Mutating a minibinder against nucleoside 2-deoxyribosyltransferase

The target was nucleoside 2-deoxyribosyltransferase, an enzyme that transfers deoxyribose between nucleobases. The site was a largely helical surface, with hydrophobic side chains bordered by polar and charged ones.

Target sequence: MPIFYPPQKIQLSQNQKTIFLAGSIDMGNAIDWQQEIIDSFKENQSLYFLNPRRKDWDSSWEQTIENTHFNEQVIWELDALEMADLIVFYFAPTSQAPISLLELGLFARNKNVIVCCPTGYWRKGNVDIVCQRFGVQQVESLEELIKEIQNTFS

Starting binder, 67 residues: QEESEEEEERRRQEEEQEEELELMFMAFMAAAANPNFARSGTAAEFLLAFQAGNYEELLEILERLFN

Co-folded model of the target and the binder:
């Protein structure tokens, strides 16, 4: 099952569809919701995932190593969001997810988006209003999110 | 009772984190309201400034978007 992580070059054929996995990323404390989605589609050879959550991320890395390193990730994420056939957002209620919140504001208008923002997320009211304004589909759980991904590509 | 250096530093760090979150929320609202935010390359500039911790630049970018 193909998954692209930053900074990997994303190259796809016409028959392949991509899903960008936006949302809460927490260092060591959050459920890996991206992996749960990916695992649910293990046997689907036409779905490719764009996952910004790097498995090789090391919190002990010096932040001074490179603006270039973080530049590559920012550019990769924006390029991946632009090319994705579907962007899914998961806002864990225990997270603040400020970068994902900005990404929703940037892409909700013009991209195919599904949002899962359960009760308890610190800006749920604003997320809901933006989703309603742009006709973004919302679901209430990770299980429902997986189901709607299946529906989108069925 | 006298506040310790540790308590003062913790309070300052919490205030900086709250300011950072507030700036990102303002950017979210700006992006939702202003399609030029994404089209002008401003989103990339904002995200890079955020990762670099350059909060003065973040404020400058937001001021341009709201004015």
């Amino acid at each position: 099952m193909p998954i692209f992580y930053p900074p990997q070059k994303i190259q796809l054929s016409q028959n392949q569809k991509t899903i960008f996995l936006a949302g809460s990323i927490d260092m060591g404390n959050a459920i890996d919701w991206q992996q749960e989605i990916i695992d649910s589609f293990k046997e689907n050879q036409s779905l490719y995932f764009l996952n910004p959550r790097r498995k090789d991320w090391d919190s002990s890395w010096e932040q001074t190593i490179e603006n270039t390193h973080f530049n590559e990730q920012v550019i990769w994420e924006l390029d991946a969001l632009e090319m994705a056939d579907l962007i899914v957002f998961y806002f864990a209620p225990t997270s603040q997810a400020p970068i994902s919140l900005l990404e929703l504001g940037l892409f909700a208008r013009n991209k195919n988006v599904i949002v899962c923002c359960p009760t308890g997320y610190w800006r749920k009211g604003n997320v809901d209003i933006v989703c309603q304004r742009f006709g973004v589909q919302q679901v209430e759980s990770l299980e429902e999110l997986i189901k709607e991904i299946q529906n989108t590509f069925s | 009772q006298e506040e310790s250096e540790e308590e003062e530093e913790r309070r300052r760090q919490e205030e900086e984190q709250e300011e950072e979150l507030e700036l990102m929320f303002m950017a979210f609202m700006a992006a939702a309201a202003n399609p030029n935010f994404a089209r002008s390359g401003t989103a990339a500039e904002f995200l890079l400034a955020f990762q670099a911790g350059n909060y003065e630049e973040l404020l400058e970018i937001l001021e341009r978007l709201f004015n």

The binder's first helix lay along the target's Pro98, Leu102, Gly105 and Val130, its second met Leu106 and Arg109, and its third reached across to Phe70, Val74 and Leu78. Each round made one mutation in the template, meaning the best design so far, and was judged against it. All structures and binding effects described here were computed, not measured.

Round 1 made A52L in the third helix, where the binder's Ala52 had no steady contact with the target. The mutation was computed to be favorable. Leu52 packed against the target's Asn67 and Phe70, while the binder's Ala38 picked up Leu106 and its Leu48 let go of Val74. The longer side chain probably reached surface that a methyl group could not. A52L entered the template.

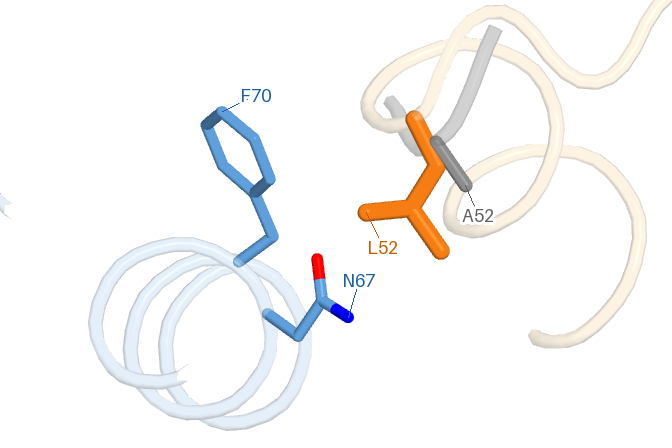
A52L beside the target's Asn67 and Phe70, with the old side chain in gray, the new one in orange and target residues in blue. Dashes in these pictures mark polar contacts in a single prediction; the text counts only contacts that most of the models share.

Round 2 tried F25W in the first helix, where Phe25 rested on the target's Arg123 and Asn126. The result was a large predicted loss. The binder could not be placed with confidence, leaving no contacts to interpret, though the bigger indole ring may have been hard to accommodate.

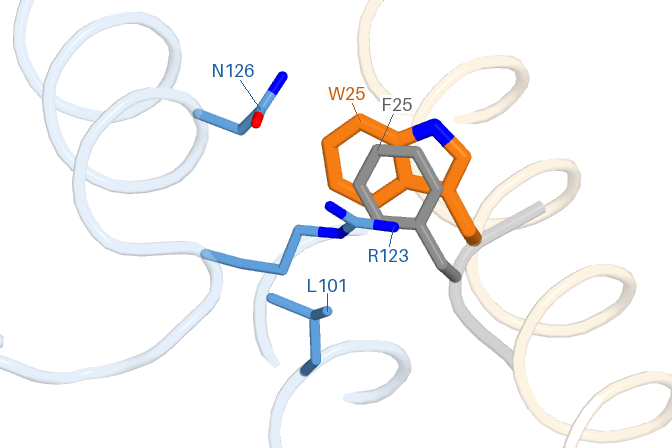
F25W with the target's Leu101, Arg123 and Asn126.

In round 3, L21V replaced a first-helix leucine that touched the target's Gln96, Pro98 and Trp122. It was computed to be strongly unfavorable. Val21 kept Gln96 and Trp122 but missed Pro98, and the contacts of the binder's Ala27 with Leu102 and Pro35 with Arg109 also disappeared. Valine is shorter and branches next to the backbone, so it probably filled this spot less well.

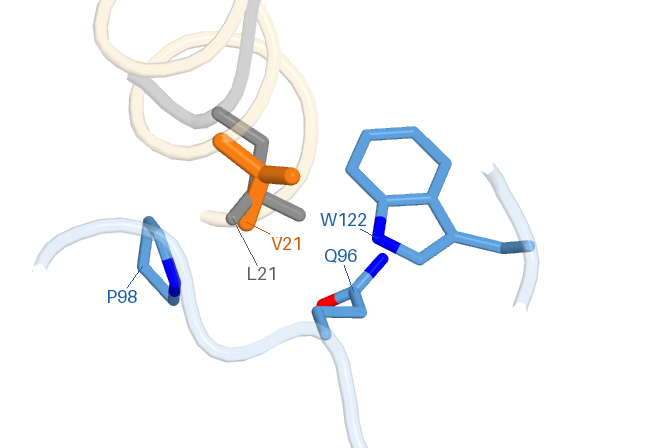
L21V with the target's Gln96, Pro98 and Trp122.

Round 4 introduced F25Y, adding a hydroxyl to the ring that lay against the target's Arg123 and Asn126. A large loss was predicted. No reliable pose emerged, so it remained unclear why so small an addition mattered.

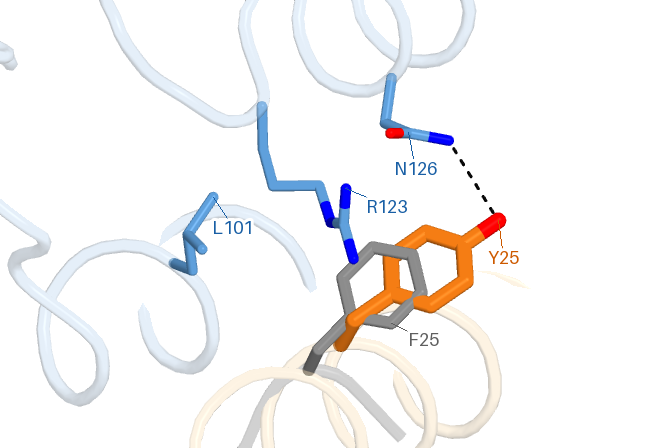
F25Y near the target's Leu101, Arg123 and Asn126.

Round 5 made Q1H at the binder's N-terminus, where Gln1 had no lasting target contact. The computed effect was neutral. His1 also stayed clear of the target, which probably explained the indifference, although the binder's Ala38 lost Leu106 and its Leu48 lost Asn71. The template kept Gln1.

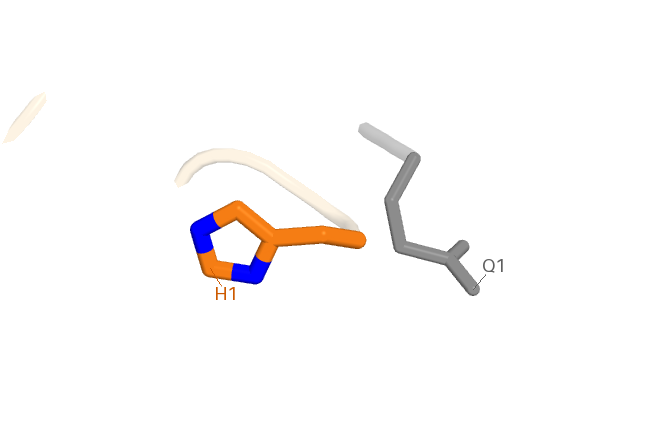
Q1H, with the old binder laid onto the new pose and no target residue close enough to draw.

Round 6 tested L48R in the third helix, where Leu48 packed against the target's Phe70 and Asn71. This was computed to be very unfavorable. Arg48 only grazed the target's Ile65 and Val74, and a salt bridge between the binder's Glu22 and the target's Arg123 was lost. A flexible, charged side chain was probably a poor substitute for leucine against the phenyl ring.

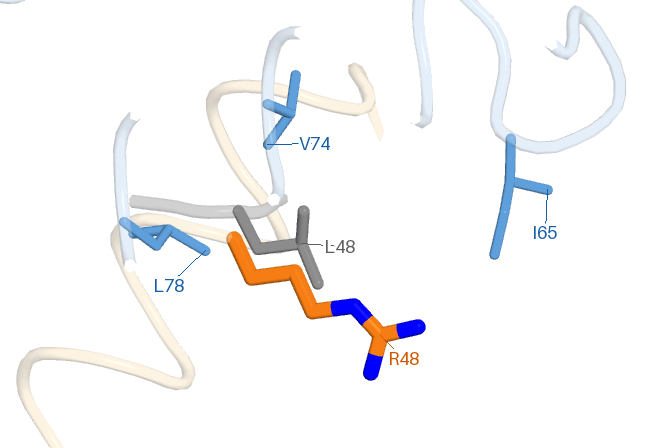
L48R with the target's Ile65, Val74 and Leu78, the old binder laid onto the new pose.

In round 7, A32V altered a first-helix alanine that touched the target's Val130 and made a backbone hydrogen bond to Arg109. The outcome was a predicted gain. Val32 preserved both interactions and also reached the target's Phe134, although the binder's Phe28 lost contact with Leu104 and Asn126. The added methyl groups likely filled a small hydrophobic space. A32V joined A52L in the template.

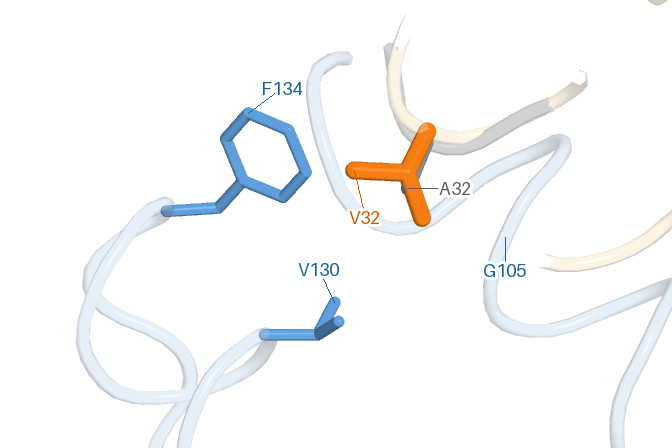
A32V with the target's Gly105, Val130 and Phe134.

Round 8 made F25L, exchanging the ring on the target's Arg123 and Asn126 for an aliphatic side chain. The predicted loss was large. Leu25 touched the same residues, while the binder's Phe28 regained Leu104 and its Leu52 lost Phe70. These shifts did not readily explain so large an effect.

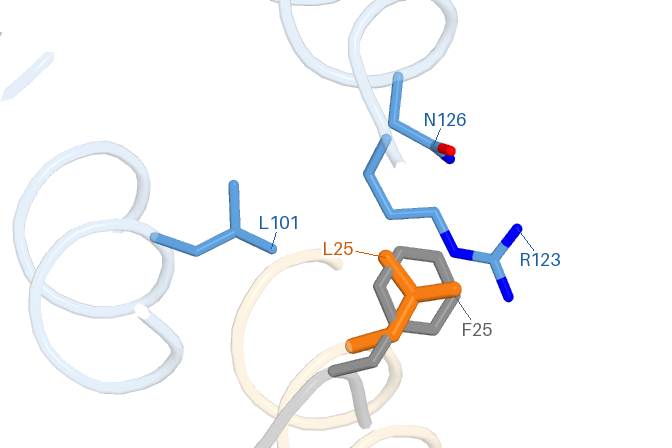
F25L alongside the target's Leu101, Arg123 and Asn126.

Round 9 tried F37L in the second helix, where Phe37 covered the target's Leu102 and Leu106. The mutation was computed to be strongly unfavorable. Leu37 held only Leu106. The binder's Met24 also lost Leu102, Ala38 lost Leu106 and the Glu22 salt bridge broke, while its Leu47 and Phe50 made new contacts nearby. The smaller side chain seemed unable to span the leucine patch, and the repacking apparently did not compensate.

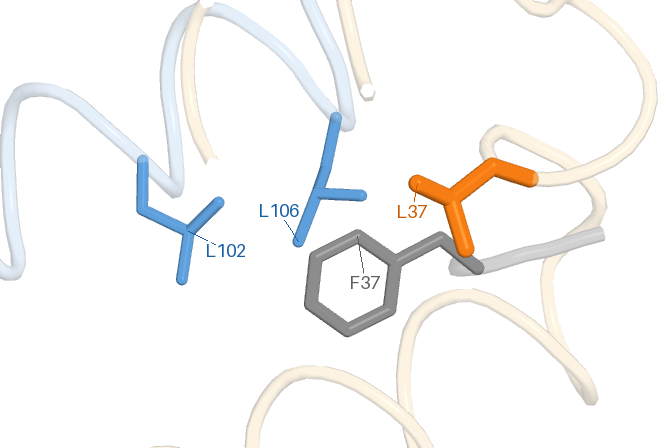
F37L with the target's Leu102 and Leu106.

In round 10, L47A shortened a third-helix leucine nestled among the target's Val74, Leu78, Ile99 and Leu102. A large predicted loss followed. The complex had no dependable pose. Alanine would presumably leave a cavity in this hydrophobic cluster, suggesting that Leu47 served as an anchor.

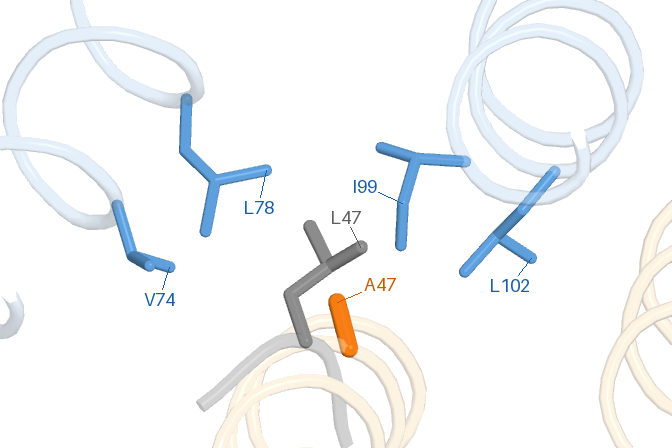
L47A among the target's Val74, Leu78, Ile99 and Leu102.

Round 11 made L21F at the leucine facing the target's Gln96, Pro98 and Trp122. It was computed to be highly unfavorable, and the binder's placement became uncertain. Taken with L21V, this suggested a spot fitted to leucine's size and shape, where extra bulk did not help.

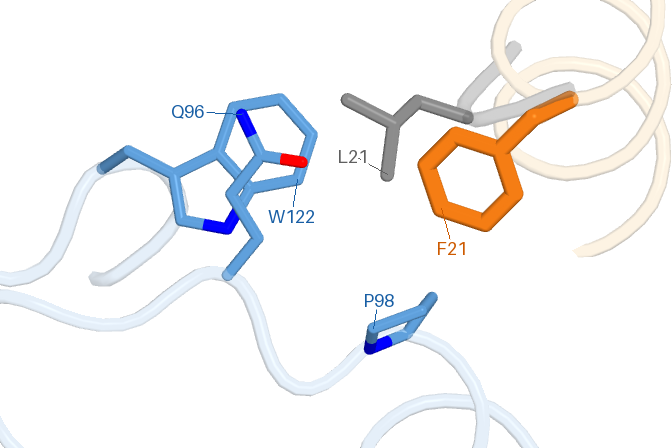
L21F beside the target's Gln96, Pro98 and Trp122.

Round 12 introduced F25Q, putting an amide where the phenyl ring met the target's Arg123 and Asn126. Predicted binding was essentially unchanged. Gln25 packed against Arg123 and hydrogen-bonded to it, leaving Asn126, which the binder's Phe28 picked up. The hydrogen bond may have offset the lost ring packing, so an aromatic residue was evidently not essential at this polar edge. The template retained Phe25.

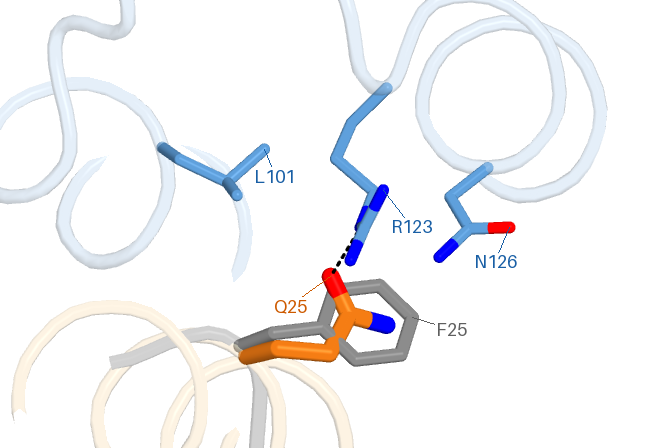
F25Q with the target's Leu101, Arg123 and Asn126.

Round 13 tested F37I at the phenylalanine lying over the target's Leu102 and Leu106. The calculation gave a large loss, with no trustworthy pose. Since leucine had also fared badly, hydrophobicity alone seemed insufficient here, and the reach or flat face of the ring probably mattered.

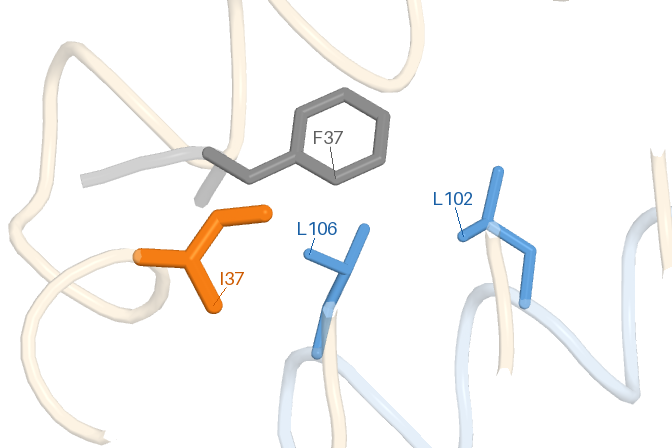
F37I near the target's Leu102 and Leu106.

In round 14, Q51K changed a third-helix glutamine that touched the target's Phe70. This was computed to be favorable. Lys51 packed against both Phe70 and Val74, and the binder's Phe28 recovered Asn126. No salt bridge appeared, so the benefit probably came from lysine's long hydrocarbon stem lying on nonpolar surface. Q51K was carried forward with A52L and A32V.

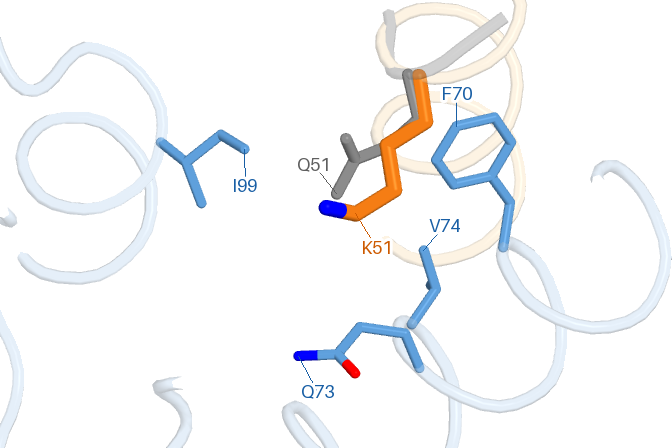
Q51K with the target's Phe70, Gln73, Val74 and Ile99.

Round 15 made F25W on the updated template, where Phe25 still lay against the target's Arg123 and Asn126. As in round 2, the predicted loss was large. This time a pose was obtained, with Trp25 touching the same residues, so the contacts did not account for the penalty.

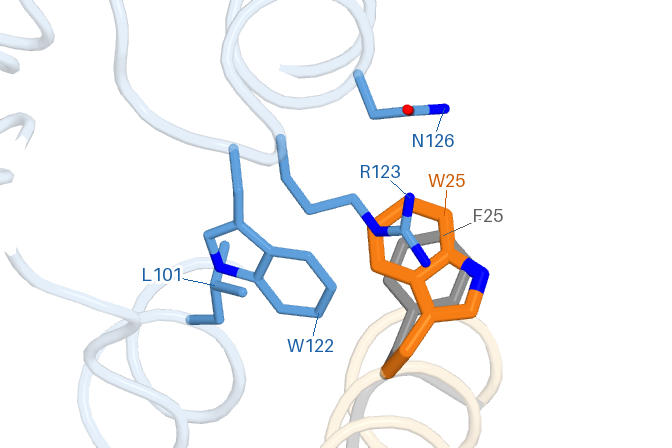
F25W with the target's Leu101, Trp122, Arg123 and Asn126.

Round 16 tried V32W at the valine that packed against the target's Val130 and Phe134 and hydrogen-bonded to Arg109 through its backbone. It was computed to be very unfavorable. The binder had no well-defined pose, probably because a space that suited valine could not hold an indole.

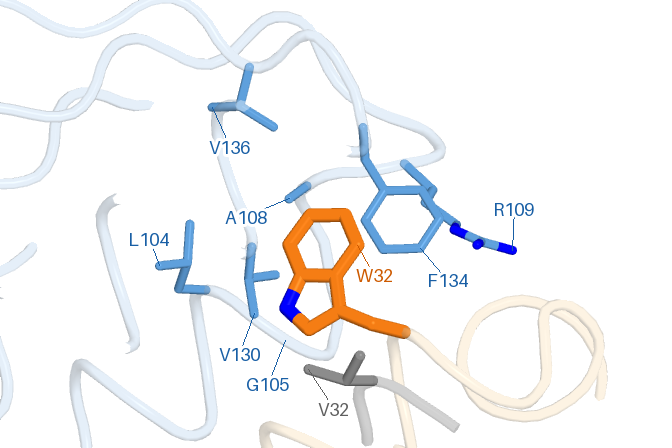
V32W with nearby target residues, including Arg109, Val130 and Phe134.

In round 17, F28W enlarged a first-helix ring seated among the target's Leu101, Gly105, Asn126 and Val130. A large loss was predicted, and the pose could not be established. The absence of a side chain at Gly105 likely left a hollow that fitted phenylalanine with little room to spare.

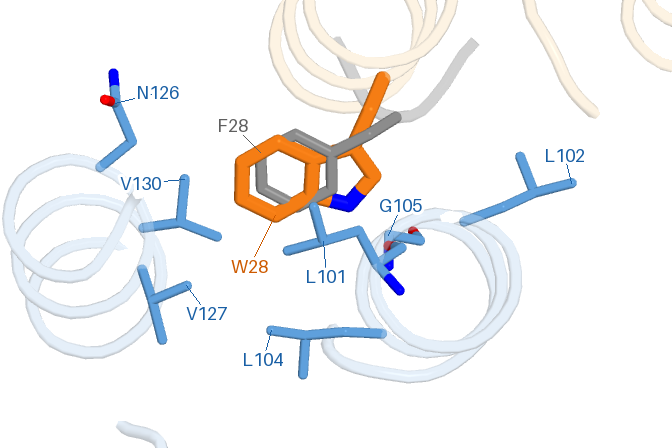
F28W with surrounding target residues, including Leu101, Gly105, Asn126 and Val130.

Round 18 made P35W in the second helix, where Pro35 rested against the target's Arg109. The mutation was computed to be strongly unfavorable, and no credible pose was found. Tryptophan can stack on arginine, but here its bulk, or the loss of proline's backbone constraint, may have disturbed the fit.

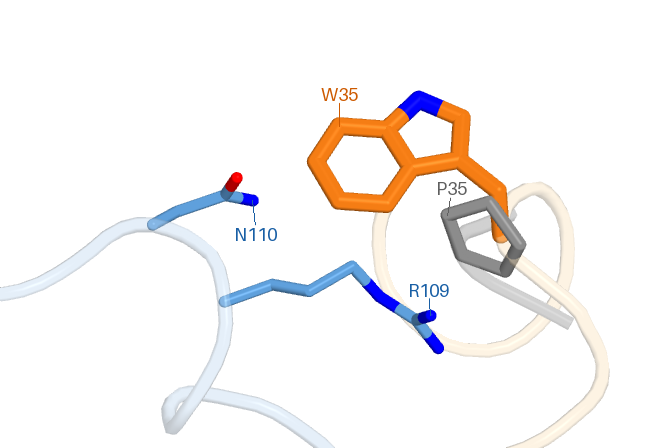
P35W beside the target's Arg109 and Asn110.

The best design overall was the template from round 14, carrying A32V, Q51K and A52L. Its predicted binding was far better than that of the starting binder, and its interface was modelled with confidence. In that model, the binder's Leu52 still touched Asn67 but no longer Phe70.

Final sequence: QEESEEEEERRRQEEEQEEELELMFMAFMAAVANPNFARSGTAAEFLLAFKLGNYEELLEILERLFN

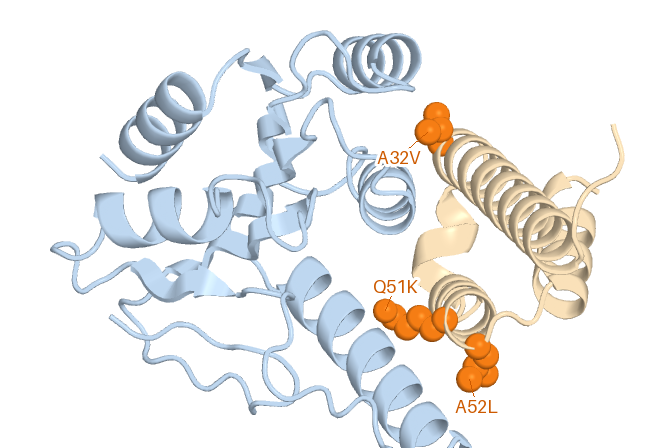
The whole final complex, with the target in pale blue, the binder in pale orange and side chains that differ from the start as orange spheres.

For this target, the predictions favored a closely fitted hydrophobic core. On the binder, that meant leucine at 47 among the target's Val74, Leu78, Ile99 and Leu102, phenylalanine at 37 over Leu102 and Leu106, and phenylalanine at 28 against Leu101 and Gly105. Leucine was preferred at 21, beside Pro98 and Trp122, and at 48, on Phe70, as was proline at 35 beside Arg109. The binder's Met24, Phe46 and Phe50 also lined the interface but were not tested.

The predicted gains came from modest extensions around that core: valine at 32 toward the target's Phe134, lysine at 51 along Phe70 and Val74, and leucine at 52 toward Asn67. Position 25, facing Arg123, accepted phenylalanine or a hydrogen-bonding glutamine, but not leucine, tyrosine or tryptophan. The predictions argued against smaller side chains at 21, 37 and 47, arginine at 48, phenylalanine at 21, and tryptophan at 28, 32 and 35.